Researcher: The target is a VOC family protein from Bdellovibrio, possibly just one domain of it, and the binder is a nanobody.

Target sequence: MDFIGHISFSVSDFQKSLAFYDAVLGELGHQRMYTAASGAGWGRSVGREFFEIKKRVEKASAPSEGFHLAFHANKKEEVHRFYEQALKHGGRDNGAPGPRPDYGTDYYAAFVIDPDGYELEVKLFV

Starting nanobody: QVQLVETGGGLVQAGGSLRLSCAASGSISSVDGFGWFRQAPGKEREFVATIFVSDDDPYYADSVKGRFTISRDNGKNMVYLQMHSLKPEDTAIYYCAATRPRGRGSRSSKYYWGQGTQVTVSS

Predicted starting complex, target first:
Amino acid sequence: MDFIGHISFSVSDFQKSLAFYDAVLGELGHQRMYTAASGAGWGRSVGREFFEIKKRVEKASAPSEGFHLAFHANKKEEVHRFYEQALKHGGRDNGAPGPRPDYGTDYYAAFVIDPDGYELEVKLFV
Amino acid sequence: QVQLVETGGGLVQAGGSLRLSCAASGSISSVDGFGWFRQAPGKEREFVATIFVSDDDPYYADSVKGRFTISRDNGKNMVYLQMHSLKPEDTAIYYCAATRPRGRGSRSSKYYWGQGTQVTVSS
Repeated sequence: MDFIGHISFSVSDFQKSLAFYDAVLGELGHQRMYTAASGAGWGRSVGREFFEIKKRVEKASAPSEGFHLAFHANKKEEVHRFYEQALKHGGRDNGAPGPRPDYGTDYYAAFVIDPDGYELEVKLFV
Repeated sequence: QVQLVETGGGLVQAGGSLRLSCAASGSISSVDGFGWFRQAPGKEREFVATIFVSDDDPYYADSVKGRFTISRDNGKNMVYLQMHSLKPEDTAIYYCAATRPRGRGSRSSKYYWGQGTQVTVSS
């Protein structure tokens, strides 16, 4: 049983964020499970979405500095593909794929910023 | 803290080669790795290559794979970017970067930056 049920982000450009999260979460084996007029969700099965976006009428505002969401990967190649897809779909670099010894000798991660300024990580224990 | 000084930029014809050097000094033992970024006029700074001290396994942007090689000389605290088969699209200011260890919690800035060196590829 997962400890956190789901997380939801407000987004400014719904179509751009749909494409972004399809690409990056797809590399981690997660699919878009529903799409509504003002929201969408990704996960393993319908009704078990762990990540959602919601369209705003006004421009979305990312949380204050310090907010961070990390996704799990199963192998280094997923970390690499997540990072490349993020850069191709309107994201920005926030830390290239590689080990992070300060977190642990087995910690391998990449960091990106999504189109609205949300800080994301993808990580794996190698 | 960490100082990074780039050298080796210049003017080169398309198809040519250049080798950029980055001298690192200061608290170098505390960084996780090194990298190169570039910024063309009117564009955002973009990732080029990185090499981390703990696994010594370089990672490259798709646009430079097979043409550029990042390497380190630990004895001289030097980082290099060997560039081959240069294209006009490679024209940019190239910045050496050192990866700061990330603490718990998130911060936007996580690199030490050099001042940059100009690379111009003429057609």

Where is the site?

Modeller: It centres on the target's A96–R100 loop, flanked by strand residues such as D93 and F111 and helical ones such as Y83, E84 and D102. Numbering runs sequentially along each chain, without an antibody scheme. Every structure and outcome here is a computed prediction, untested by experiment.

Researcher: What does Y59→H do in the binder's CDR2?

Modeller: Predicted binding is greatly reduced. The tyrosine lies against the target's H80, Y83, E84 and P97 and hydrogen-bonds to E84, whereas the histidine variant has no reliable placement. A smaller, more polar ring probably covers this patch poorly.

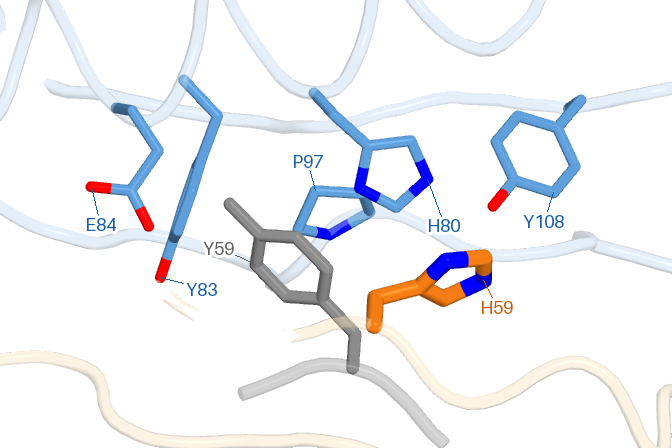
Y59→H beside target H80, Y83, E84 and P97, with the old side chain gray, the new one orange and target residues blue. Only one of the repeated predictions is pictured each time, with dashes for its possible hydrogen bonds; the description keeps to bonds found in a majority of the models.

Researcher: And F52→N, also in CDR2?

Modeller: The modelled interaction gets much weaker. Phenylalanine rests on the target's G98, P99 and R100; with asparagine, the binder's position becomes uncertain. A short amide likely cannot replace a broad ring against that loop.

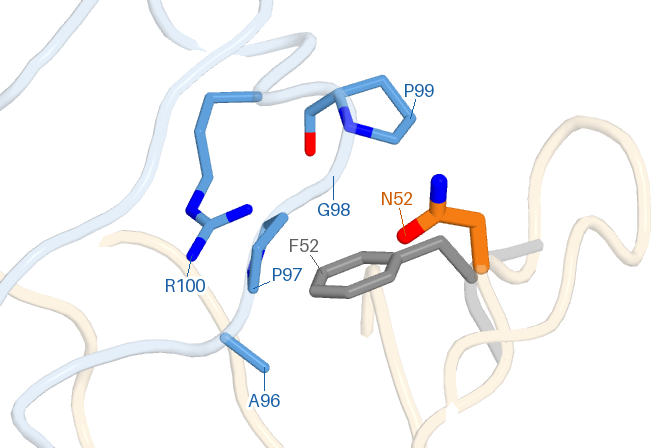
F52→N, laid onto the earlier pose, with target A96–R100.

Researcher: How about D55→R in the same loop?

Modeller: Predicted affinity is lower. The aspartate touches target P99, but the arginine variant yields no trustworthy pose, so the contacts cannot say whether length or reversed charge is responsible.

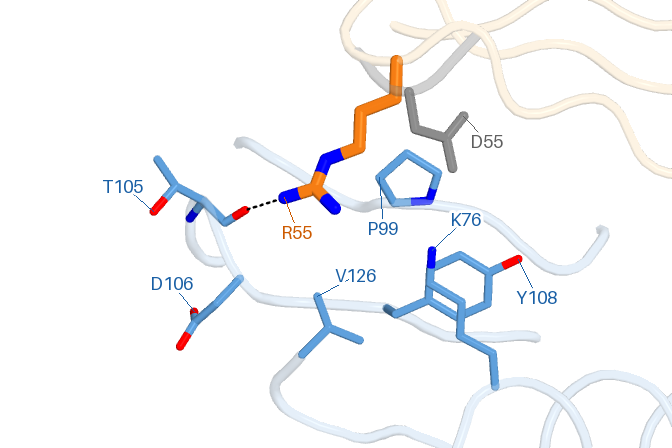
D55→R near target P99, D106 and Y108.

Researcher: What happens with F52→D?

Modeller: That variant is predicted to bind far more weakly. No convincing arrangement replaces the ring's contacts with target G98–R100. Aspartate could in principle pair with R100, but it offers little nonpolar surface to the proline.

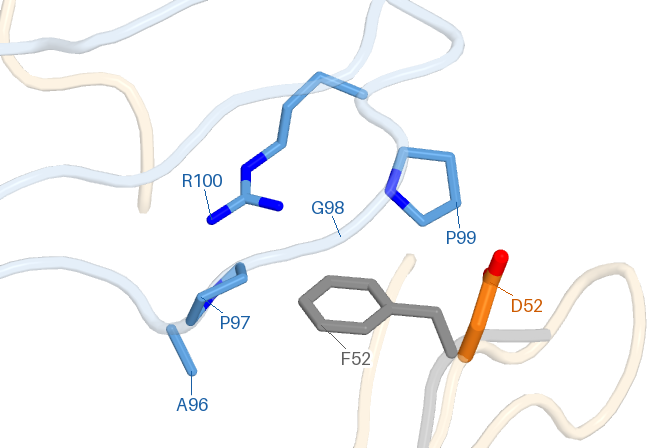
F52→D, superimposed on the earlier pose, beside target A96–R100.

Researcher: And F52→Y?

Modeller: Predicted binding is essentially unchanged. Tyrosine keeps the contacts with target G98–R100, adds P97 and hydrogen-bonds to the backbone of A96, while binder Y111 settles against target D93. The ring seems to be what matters, since these additions bring no clear gain. The starting sequence remains the best design so far.

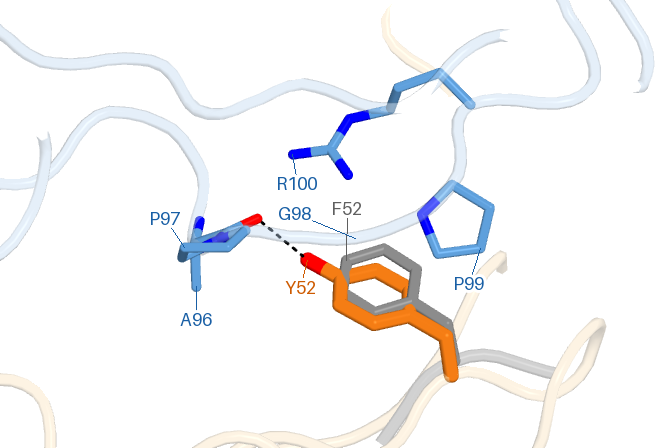
F52→Y alongside target A96–R100.

Researcher: What about R102→F in the binder's CDR3?

Modeller: Predicted affinity falls sharply. The arginine lies against the target's Y103 and F111, and with phenylalanine the complex is no longer confidently placed. Arginine's reach and its positive, flat tip may suit those aromatic rings in a way another ring cannot.

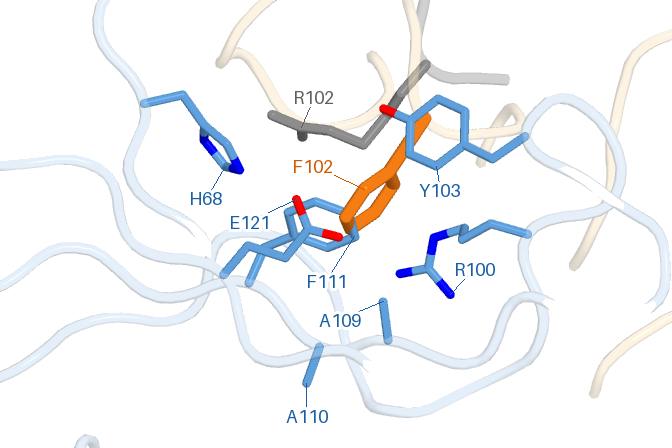
R102→F, overlaid on the earlier pose, near target R100, Y103 and F111.

Researcher: How does T99→E in CDR3 fare?

Modeller: Predicted binding is improved. Threonine has no consistent target contact, whereas glutamate forms a salt bridge with target R100. Binder S106 also gains a backbone hydrogen bond to target Y103, and binder R107 leans on that tyrosine. Binder R102 now lies near the like-charged R100, which the new acid may help offset. With E99, this becomes the best design so far.

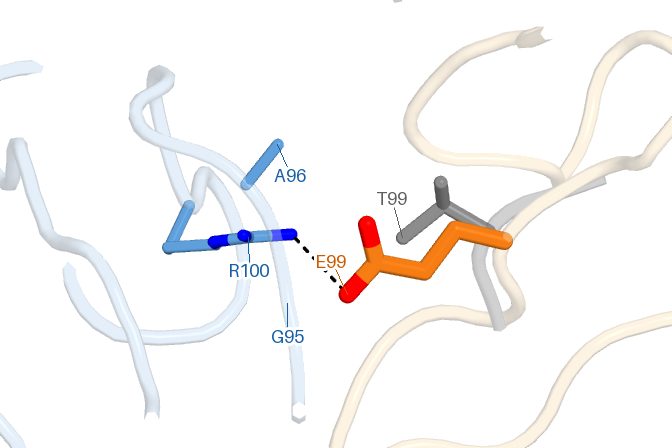
T99→E with target G95, A96 and R100.

Researcher: On that background, what does F52→R do?

Modeller: The modelled interaction becomes far weaker. The phenylalanine here spans target P97–R100, while arginine leaves the docking unresolved. A long, flexible chain apparently cannot stand in for the ring, and its charge may be unwelcome near R100.

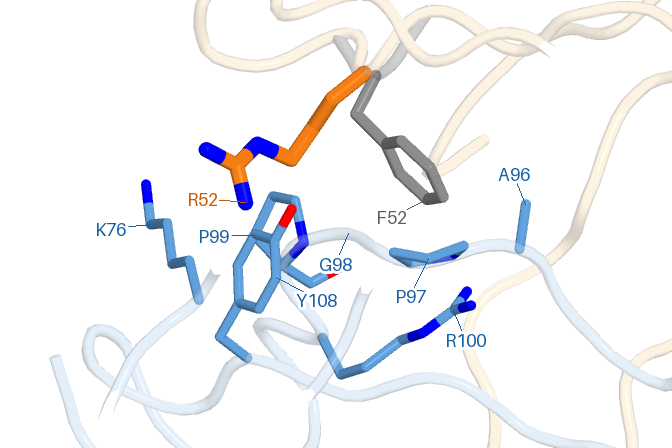
F52→R, laid onto the earlier pose, beside target A96–R100.

Researcher: And D32→Y in the binder's CDR1?

Modeller: The variant is predicted to bind more tightly. The aspartate, which starts out near the like-charged target D102, forms a salt bridge with target R100 in the E99 design. Tyrosine instead lies across the target's R100, P101 and D102 and hydrogen-bonds to D102. That broader fit seems to outweigh losing both the salt bridge and binder S106's hydrogen bond. The best design so far now carries Y32 and E99.

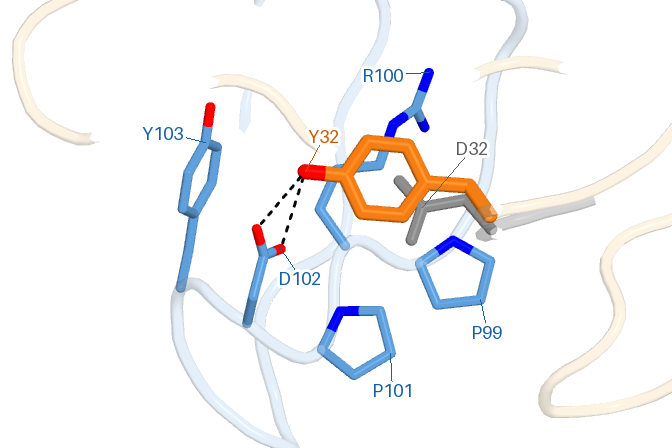
D32→Y beside target R100, P101 and D102.

Researcher: What comes of F52→S?

Modeller: Predicted binding drops steeply. The contacts with target P97–R100 give way to an uncertain pose. Serine is presumably too small to cover the loop as phenylalanine or tyrosine does.

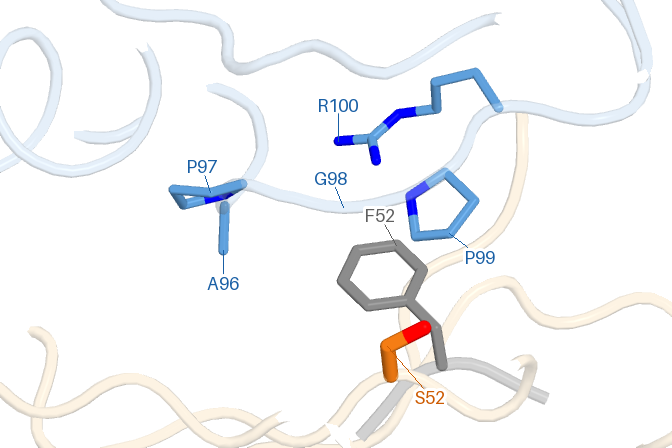
F52→S with target A96–R100.

Researcher: How about S54→Y in CDR2?

Modeller: Predicted affinity is much lower. Serine only grazes the target's P99 and P101, while tyrosine presses against both. Aromatic rings often suit prolines, so these contacts do not explain the loss.

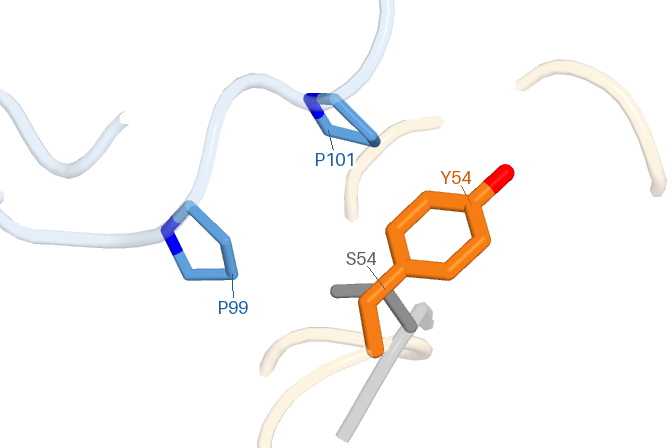
S54→Y near target P99 and P101.

Researcher: And the binder's Y32→E?

Modeller: The modelled interaction gets weaker. Glutamate forms a salt bridge with target R100, and binder S106 regains its hydrogen bond to target Y103. However, the ring's packing and its bond to target D102 are gone, and a negative charge now sits near that aspartate. This mixed-charge patch appears to prefer tyrosine to either acid, so Y32 stays.

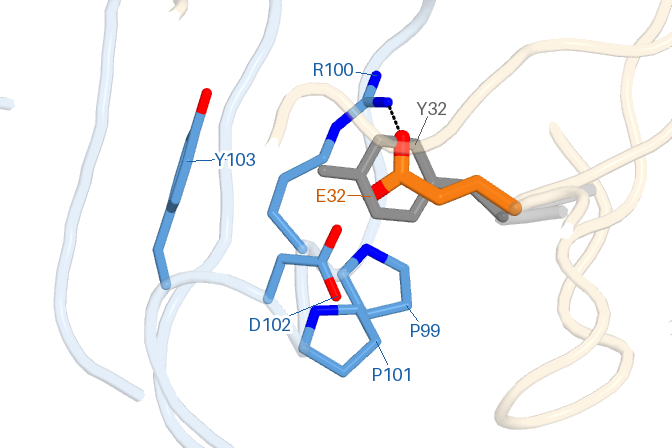
Y32→E beside target R100, P101 and D102.

Researcher: What does S106→L do in CDR3?

Modeller: It is predicted to bind much more weakly. Neither the serine in this design nor the leucine holds a steady target contact, so the interface offers no direct explanation. An effect on CDR3's shape is possible.

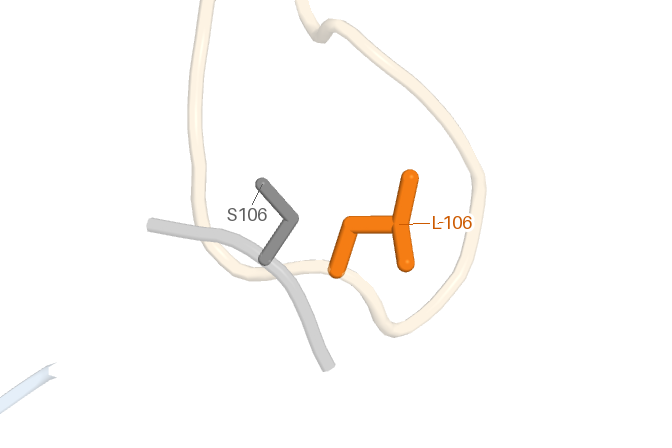
S106→L, with no target residue close enough to draw.

Researcher: And the binder's Y111→F, also in CDR3?

Modeller: Predicted binding is greatly reduced. The tyrosine hydrogen-bonds to target D93 and the backbone of G95. With phenylalanine the binder shifts, and the ring meets target A36 instead. Binder F47 also loses target Y83, and binder Y59 loses its bond to the backbone of target H80. The hydroxyl likely helps fix the whole binder's orientation.

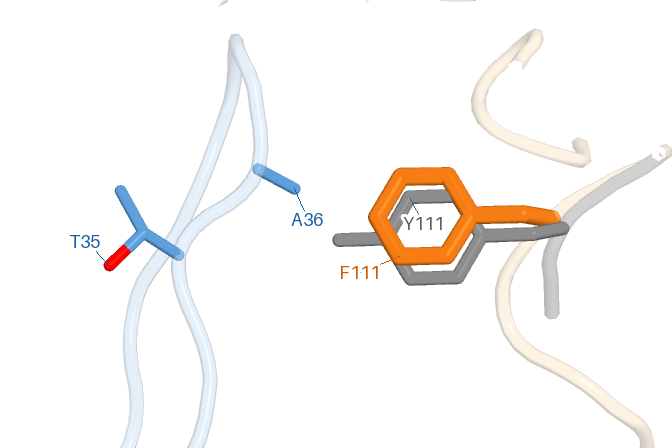
Y111→F near target T35 and A36, with the old binder laid onto the new pose.

Researcher: What about Y59→F in CDR2?

Modeller: Predicted affinity is higher. Phenylalanine gives up the hydrogen bonds to target E84 and the H80 backbone but keeps the packing on H80, Y83, E84 and P97, and binder D62 gains packing against target K88. Together with the histidine result, this suggests the patch favors a largely nonpolar ring and does not need the hydroxyl. The swap is kept.

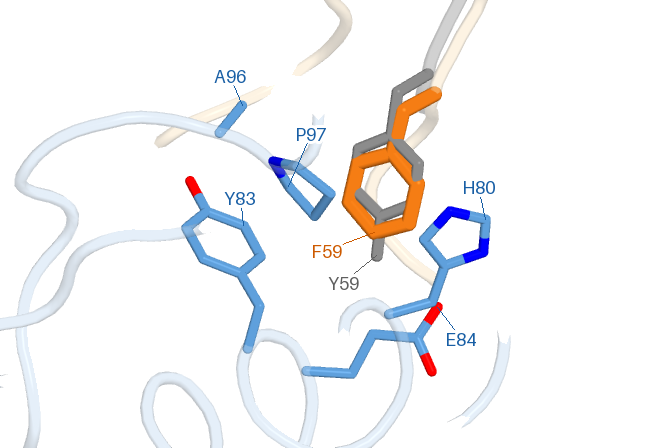
Y59→F among target H80, Y83, E84 and P97.

Researcher: Which design comes out best overall?

Modeller: The one combining D32→Y, Y59→F and T99→E. It is predicted to bind far more tightly than the start, with a confidently modelled interface.

Final sequence: QVQLVETGGGLVQAGGSLRLSCAASGSISSVYGFGWFRQAPGKEREFVATIFVSDDDPFYADSVKGRFTISRDNGKNMVYLQMHSLKPEDTAIYYCAAERPRGRGSRSSKYYWGQGTQVTVSS

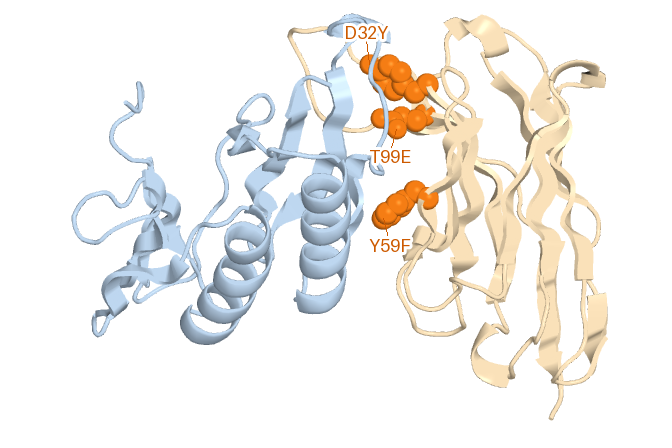
The whole final complex, with the target pale blue, the binder pale orange and side chains that differ from the start as orange spheres.

Researcher: So what does this target want from a binder?

Modeller: The predictions favor aromatic rings over its proline-rich stretch and neighbouring helix: phenylalanine or tyrosine at binder position 52, phenylalanine at 59 and tyrosine at 32. They also favor glutamate at binder 99 to pair with target R100, arginine at binder 102 against target F111, and tyrosine at binder 111 to hydrogen-bond with target D93. In the modelled framework, binder F37 and F47 add packing, while D62 and K65 form salt bridges with target K88 and E84 respectively, though none of these is varied.

On the binder, the predictions argue against small or charged residues at 52, histidine at 59, acids at 32, and phenylalanine at 102 or 111. They also disfavor the bulkier replacements tried at S54, D55 and S106. Each hydroxyl needs judging in its own setting: in these models it is important at binder 111, neutral at 52 and better removed at 59.